Mutating a nanobody against ribosomal protein uS8

The target is the bacterial small ribosomal subunit protein uS8.

Target sequence: MMVTDPISNMLIAIKNGAKAGKETVIIPHSNLKYAIASLLEREGYIKNVNKRGKKVKKFIACDIVYGTDKKTAKLTDLKRISKPSCRVYCPVGEIRNVRNGFGLAVFSTPKGLLTDREARAQKVGGELMFKIW

Starting nanobody sequence: QVQLQESGGGLVQPGGSLRLSCAASGSVLGIGSAGWYRQDPGKGRELVALIYSNGRTFYAGSVKGRFTISRDNAKNTVYLEMSSLKPEDTAVYYCNARVWLRGGYGPYFWGQGTQVTVSS

Co-folded model of the target and the binder:
Amino acid sequence: MMVTDPISNMLIAIKNGAKAGKETVIIPHSNLKYAIASLLEREGYIKNVNKRGKKVKKFIACDIVYGTDKKTAKLTDLKRISKPSCRVYCPVGEIRNVRNGFGLAVFSTPKGLLTDREARAQKVGGELMFKIW
Amino acid sequence: QVQLQESGGGLVQPGGSLRLSCAASGSVLGIGSAGWYRQDPGKGRELVALIYSNGRTFYAGSVKGRFTISRDNAKNTVYLEMSSLKPEDTAVYYCNARVWLRGGYGPYFWGQGTQVTVSS
Repeated sequence: MMVTDPISNMLIAIKNGAKAGKETVIIPHSNLKYAIASLLEREGYIKNVNKRGKKVKKFIACDIVYGTDKKTAKLTDLKRISKPSCRVYCPVGEIRNVRNGFGLAVFSTPKGLLTDREARAQKVGGELMFKIW
Repeated sequence: QVQLQESGGGLVQPGGSLRLSCAASGSVLGIGSAGWYRQDPGKGRELVALIYSNGRTFYAGSVKGRFTISRDNAKNTVYLEMSSLKPEDTAVYYCNARVWLRGGYGPYFWGQGTQVTVSS
């Protein structure tokens, strides 16, 4: 039996697109994936997040954000943490900085998808979805 | 190296206004998400306002409607416009910002703080 992880697939697609220098990455739509893309957009890693396609077959389009050299993406890497096969939860008191502050962690919380800083500020813990830097 | 410098604090009467500035300097290519926090002596820092890279904002309930956070990306500067100031707003105000560096986004940096005192 193959355990699928659509969030891992999304993160891999974004990471590979950034390394390949693509302008846009297209991802199969889900509400959770759209929420993740929106969070990454407000944090400046991607831009121009939008839904495309028909109701039956929708996609998310995201543009990769590059620095002034137009070669180096703001995104360096991503790491999926909590998986369908092994969930990882973190109370607010145990939330740690990512790479000594050089990245962020994304949590699924009762207050929505939040970064580590947002989760600490709003005093909620949750499922540690992935890290990005 | 990267530094954040707050300015604009001071003594003001209740009902008055102040504008805080936070300028990033050093090898900074730009500012990402940023915010203002404040701290009473002997207490932890509490969130006042956030501004995200895409311009969206968030305010603590105690300051919503009275404070406005904004950014000037050309100057690598974040502002906090404070109006209708109350004695309860007295605190050291700290800027906290993530900056874009040559190798990607850097860590969140803190400024040294600027004192705001609201009293008669």

Every structure here is a prediction, and every verdict on binding is drawn from those predictions, not from measurement.

1. The first variant makes S33G/S53G in CDR1 and CDR2 of the nanobody (numbering is sequential along each chain). What the two serines touch is unknown, because the starting design cannot be placed reliably on the target. The pair is predicted to diminish binding, so the start remains the working design. The variant's placement is also uncertain, leaving no contacts to explain the result.

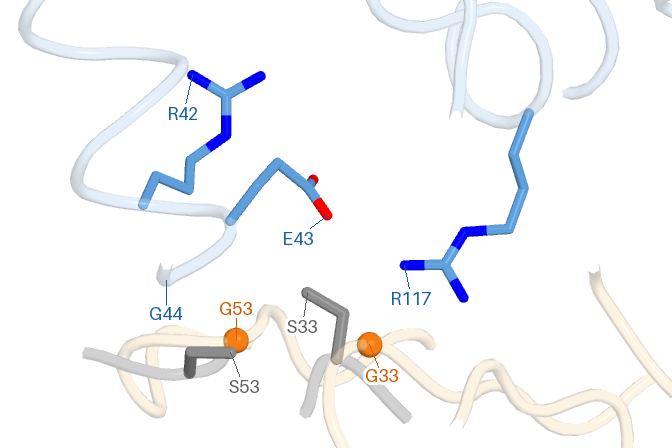
S33G/S53G near target R42, E43, G44 and R117, with old side chains in gray, new ones in orange and target residues in blue. Here and below, any dashes link polar atoms that lie close in one sampled model; some don't hold up in repeat predictions, and the text doesn't count them.

2. Y52R/W100F changes two aromatic residues, in CDR2 and CDR3, whose partners are likewise unknown. This variant underperforms in silico and is set aside. No dependable binding mode emerges, and the effect of adding a charge at position 52 cannot be separated from that of shrinking the ring at 100.

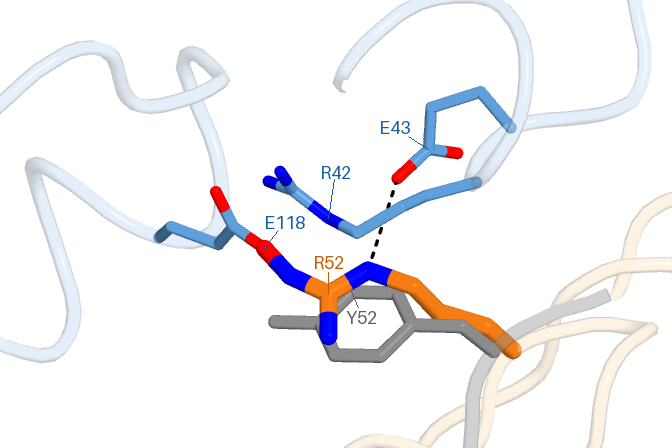
Y52R beside target R42, E43 and E118.

3. N96S shortens a polar CDR3 side chain that has no assignable contacts. Predicted binding is essentially unchanged, and the working design keeps N96. With the complex still ill defined, this says little about what the position prefers.

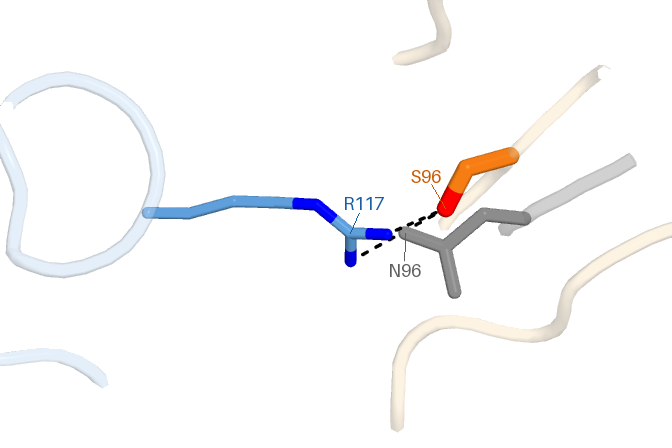
N96S next to target R117.

4. G32N/N54D gives CDR1 an amide side chain and CDR2 a negative charge, at positions with no known partners. The variant outperforms the start in silico and becomes the working design. The nanobody now has a credible pose: N32 hydrogen-bonds to the backbone of target E43, while D54 rests against target R42, close to the like charge of target E41. The hydrogen bond and an acid beside an arginine may both help settle the loops, but neither mutation is tested alone.

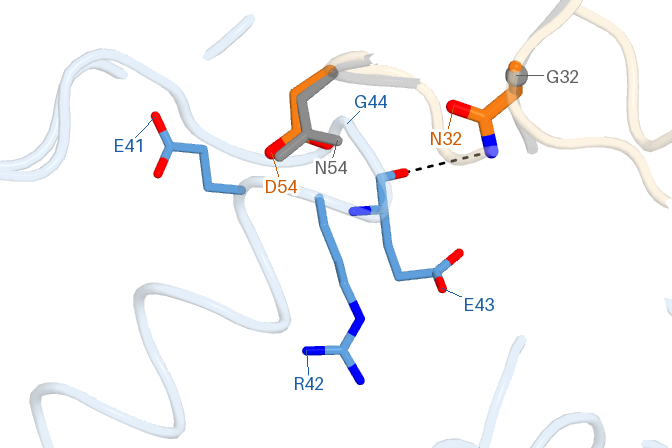
G32N/N54D with target E41, R42, E43 and G44.

5. Y105F removes the hydroxyl from a CDR3 tyrosine that hydrogen-bonds to the backbone of target G44 and lies against target Y45 and K74. The mutation is predicted to boost binding and is carried forward. F105 packs against all three residues without the hydrogen bond, while nanobody F58 loses its packing on target Q122. A hydroxyl must shed water to enter an interface, and here its hydrogen bond may not have repaid that cost.

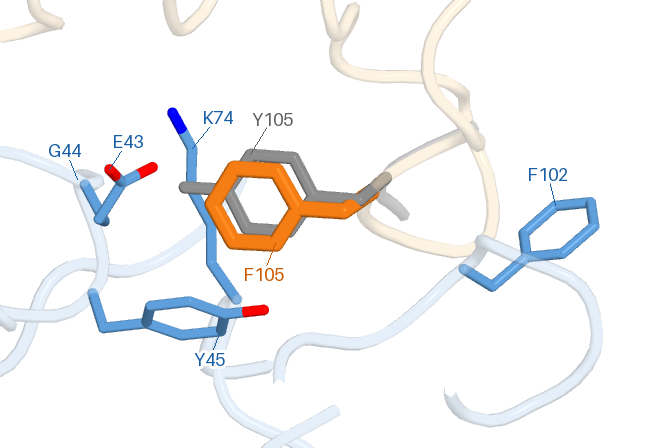
Y105F among target G44, Y45, K74 and F102.

6. Y108W enlarges a CDR3 ring that leans on target R117. The variant underperforms in silico, so Y108 stays. W108 still lies against R117, and nanobody Y37 and N96 even gain hydrogen bonds to that arginine. These contacts do not explain the loss, a reminder that added hydrogen bonds need not make a better design.

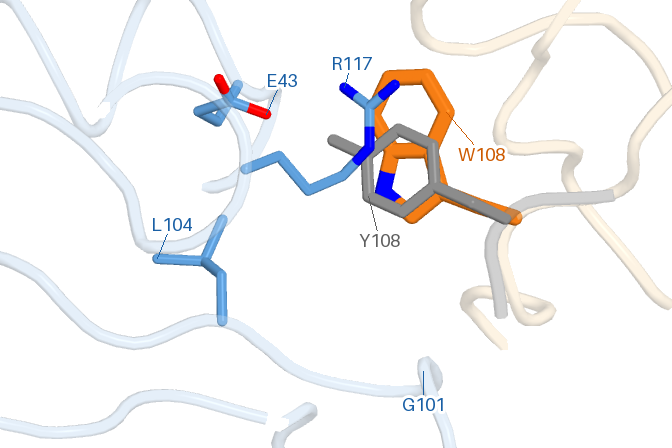
Y108W with target E43, G101, L104 and R117.

7. S53N/R98W alters two loops. Nanobody S53 shares a backbone-to-backbone hydrogen bond with target R42, while R98 hydrogen-bonds to target Y45 and the backbone of F102 and packs against L104. Together the mutations are predicted to diminish binding sharply, and both are dropped. The nanobody no longer has a reliable placement. Tryptophan probably cannot reproduce the reach and multiple hydrogen-bond donors of arginine, although S53N may share the blame.

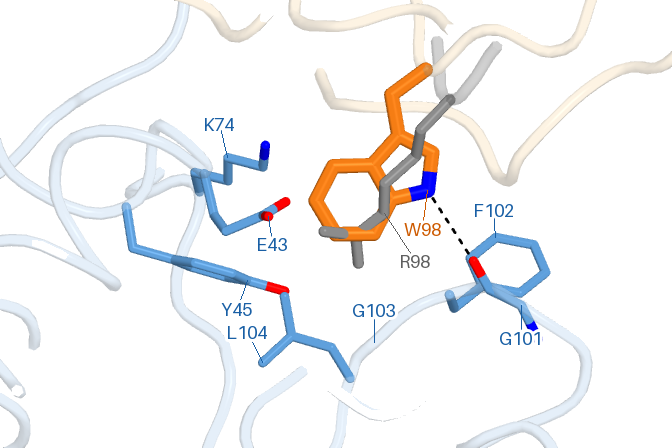
R98W near target Y45, F102 and L104.

8. N32I/S53A replaces two polar side chains with nonpolar ones. N32 hydrogen-bonds to the backbone of target E43, and S53 bonds through its own backbone to that of target R42. In silico, this variant outperforms the working design by a wide margin and takes its place. I32 only grazes E43, and A53 keeps the backbone bond, which needs no serine hydroxyl. Elsewhere, nanobody D54 gains packing on target E41, and Y108 gains a hydrogen bond to target R117. The loops may seat better with fewer polar groups to desolvate, but the credit belongs to the pair.

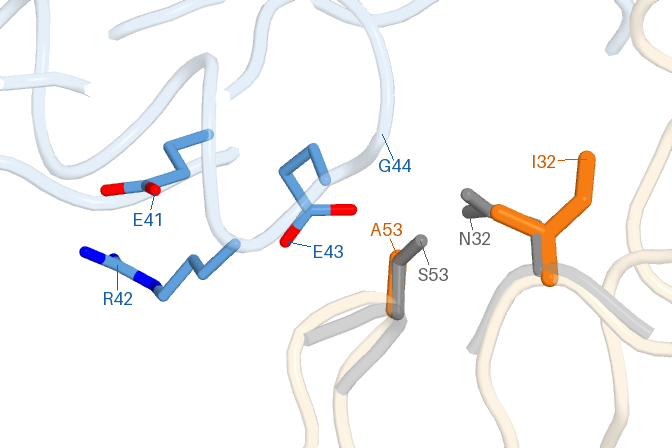
N32I/S53A alongside target E41, R42, E43 and G44.

9. Y52G/F105T replaces two rings. Nanobody Y52 lies against target R42, E43 and E118 and hydrogen-bonds to E118, while F105 covers target G44, Y45 and K74. The variant underperforms badly in silico and is discarded. It yields no trustworthy pose, plausibly because CDR2 and CDR3 each lose a broad packing surface at once.

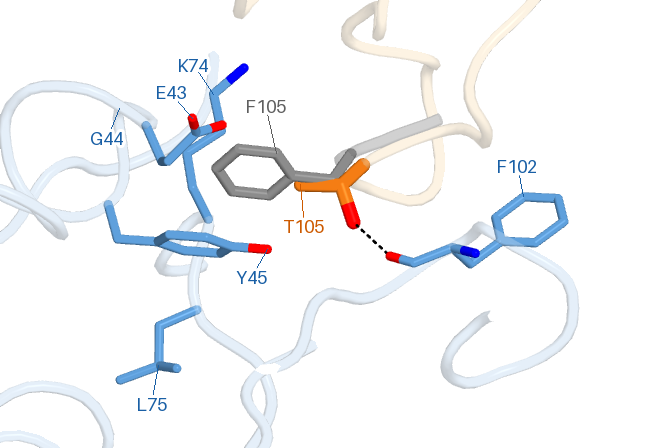
F105T facing target G44, Y45, K74 and L75.

10. R56E/Y108M reverses a charge in CDR2 and exchanges a ring for a flexible chain in CDR3. Nanobody R56 forms a salt bridge with target E41, hydrogen-bonds to the side chain and backbone of target S38, and packs against target R42 despite their like charges. Y108 both packs against and hydrogen-bonds to target R117. The pair is predicted to diminish binding greatly and is not kept. The pose becomes uncertain. A glutamate at 56 would be expected to repel E41, though losing the tyrosine could matter too.

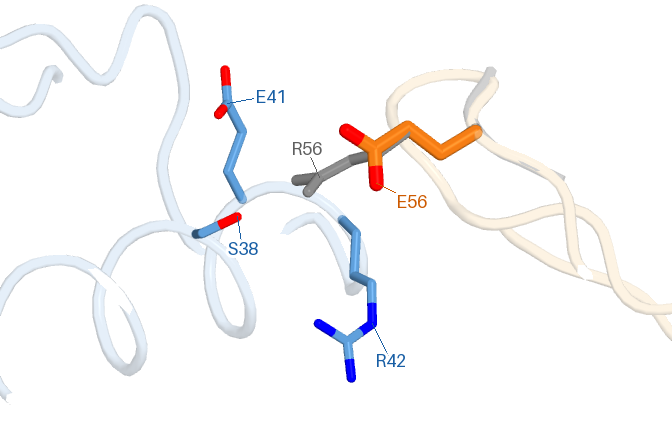
R56E, laid onto the earlier design's pose, with target S38, E41 and R42.

11. F105N puts a small amide in place of the ring that sits against target G44, Y45 and K74. This single mutation underperforms severely in silico, and F105 is retained. N105 hydrogen-bonds to target Y45 and the backbone of K74, but the ring's packing is gone. As with Y105F, the patch appears to value nonpolar contact over hydrogen bonds.

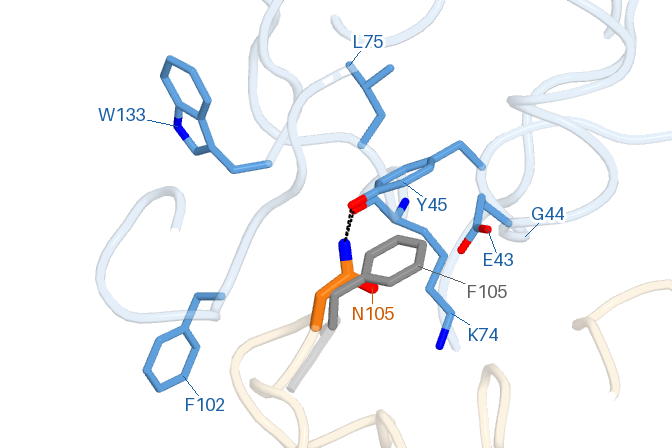
F105N among target G44, Y45, K74, L75 and W133.

12. Y52W/R98L changes the tyrosine that contacts target R42, E43 and E118, along with the arginine that hydrogen-bonds to target Y45 and the F102 backbone. The combination is predicted to diminish binding steeply, leaving the working design as it is. No clear binding mode remains. Leucine cannot make the arginine's side-chain hydrogen bonds, and tryptophan may fit poorly where tyrosine reached E118, so either could be responsible.

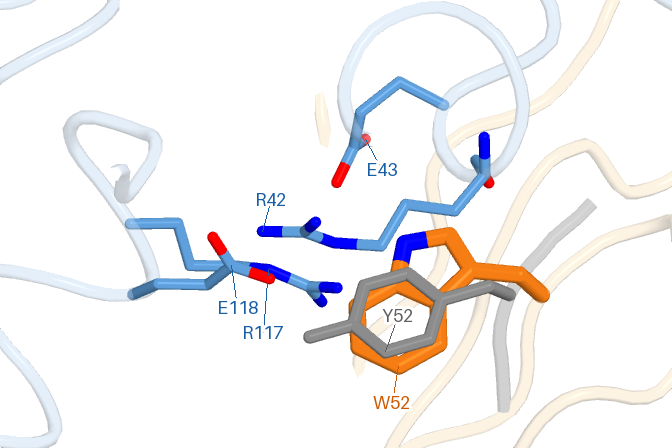
Y52W, superimposed on the earlier design's pose, with target R42, E43, R117 and E118.

13. Y52E/G106D introduces two acids. One replaces the ring lying on target R42, E43 and E118, and the other a CDR3 glycine that brushes target G101 and F102. In silico the variant underperforms by a large margin and is rejected. It cannot be placed with confidence. E52 would probably face repulsion from the two target glutamates, and D106 might crowd the target loop or restrict the shape of CDR3.

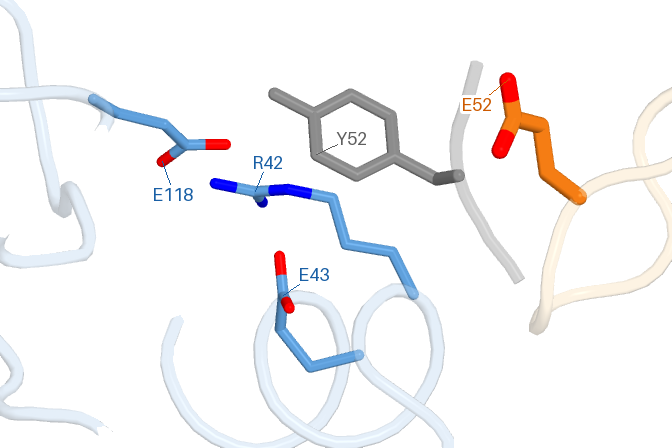
Y52E near target R42, E43 and E118.

14. In L50G/P107L, the CDR2 leucine being replaced makes only slight contact with target R117 and E118, while the CDR3 proline rests on target G101 and F102. These mutations are predicted to diminish binding strongly, and neither is adopted. The modelled complex is unreliable. Removing a proline and adding a glycine both free the backbone, so lost rigidity is a possible cause, as is lost packing.

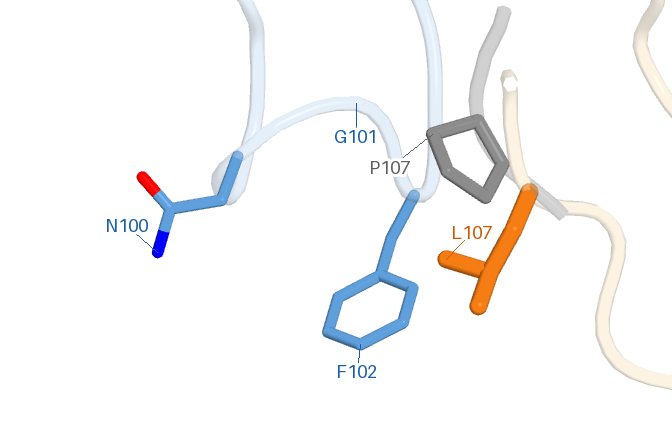
P107L beside target N100, G101 and F102.

15. F105L swaps the ring against target G44, Y45 and K74 for a branched hydrophobic side chain. The variant underperforms heavily in silico, so phenylalanine stays. L105 still meets Y45 and K74 but no longer packs on G44. Nanobody F58 regains packing on target Q122, while D54 loses it on target E41. Hydrophobicity alone seems insufficient, and the site probably needs the flat breadth of an aromatic ring.

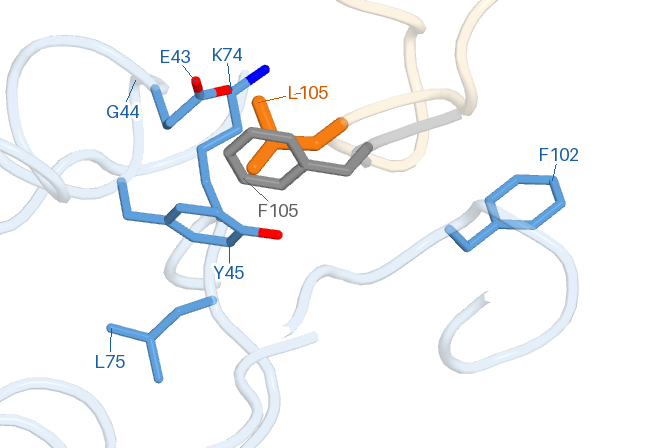
F105L with target G44, Y45, K74 and F102.

16. Y52W/D54R makes two changes in CDR2. Y52 contacts target R42, E43 and E118, and D54 lies against target E41 and R42, sharing the charge of the former. The pair is predicted to diminish binding drastically and is left behind. No dependable pose survives. R54 could relieve repulsion from E41 only to create it with R42, but Y52W also appears in variant 12, which fares similarly, so the charge reversal cannot be singled out.

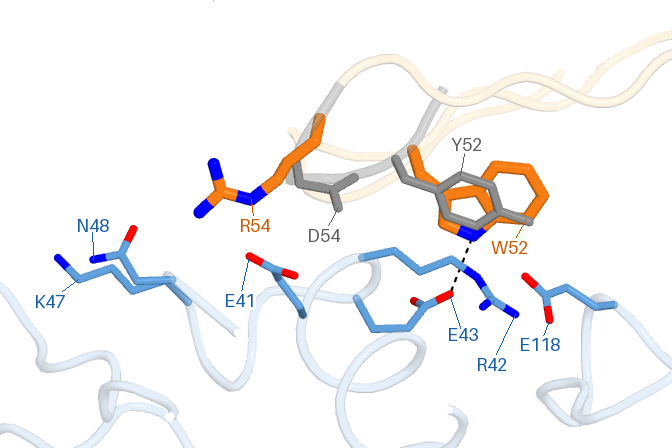
Y52W/D54R near target E41, R42, E43, K47, N48 and E118.

17. A53K/F58D adds two charges to CDR2, where A53 has its backbone bond to target R42 and F58 just skims target Q122. The variant greatly underperforms the working design in silico and is dropped. K53 keeps the backbone bond and adds packing on target G44, while D58 remains at the fringe of Q122. However, nanobody R56 loses its hydrogen bonds to target S38, and D54 its packing on target E41. One or both mutations may shift the loop at the expense of these neighbors.

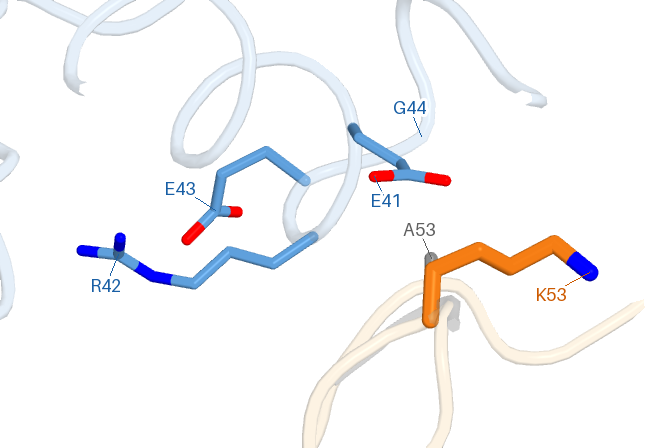
A53K alongside target E41, R42, E43 and G44.

18. R98K keeps the positive charge of the residue that hydrogen-bonds to target Y45 and the backbone of target F102. It is predicted to diminish binding sharply, and R98 remains. K98 makes only glancing contact with those residues and bonds to neither, and nanobody D54 loses its packing on target E41. This suggests that the position depends on the length and geometry of arginine, whose guanidinium group can bridge partners that the lysine amine does not.

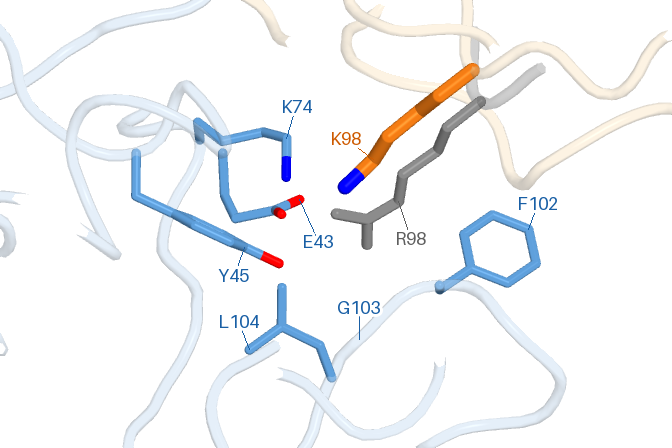
R98K among target Y45, F102, G103 and L104.

The best design overall is variant 8, which carries G32I/S53A/N54D/Y105F relative to the start. It far outperforms the starting nanobody in silico, and its interface is predicted with confidence.

Final nanobody sequence: QVQLQESGGGLVQPGGSLRLSCAASGSVLGIISAGWYRQDPGKGRELVALIYADGRTFYAGSVKGRFTISRDNAKNTVYLEMSSLKPEDTAVYYCNARVWLRGGFGPYFWGQGTQVTVSS

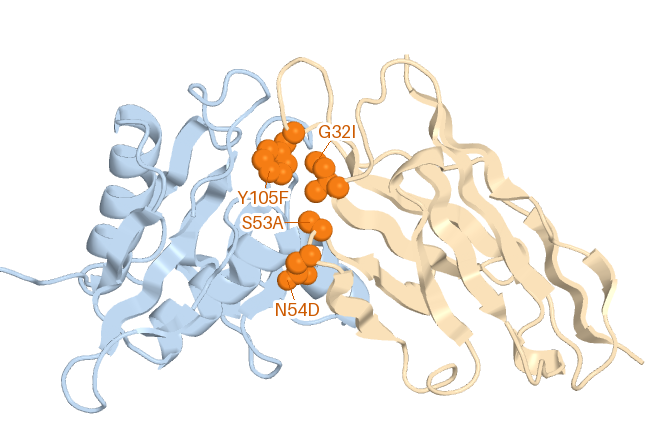
The whole final complex, with the target in pale blue, the nanobody in pale orange and the side chains of G32I/S53A/N54D/Y105F as orange spheres.

Against uS8, the predictions favor an interface carried by CDR2 and CDR3. The clearest lessons come from single mutations in CDR3. Nanobody position 105 wants an aromatic ring on target G44, Y45 and K74, with phenylalanine ahead of tyrosine and far ahead of leucine or asparagine. Position 98 wants arginine to link target Y45 with the F102 backbone, and position 108 prefers tyrosine to tryptophan at target R117. Around these, nanobody N96 hydrogen-bonds to target R117, W100 rests on target K74, P107 on target G101 and F102, and framework L47 on target A121.

The CDR2 evidence comes from paired mutations and is less specific. The predictions favor keeping nanobody Y52 against target R42, E43 and E118, and R56 at target S38 and E41. They also favor a small alanine at 53, where the backbone makes the bond to target R42, together with aspartate at 54 and isoleucine at CDR1 position 32. They argue against removing or enlarging the rings at 52, 105 and 108, replacing the arginines at 56 and 98, and giving up aromatic packing for extra hydrogen bonds.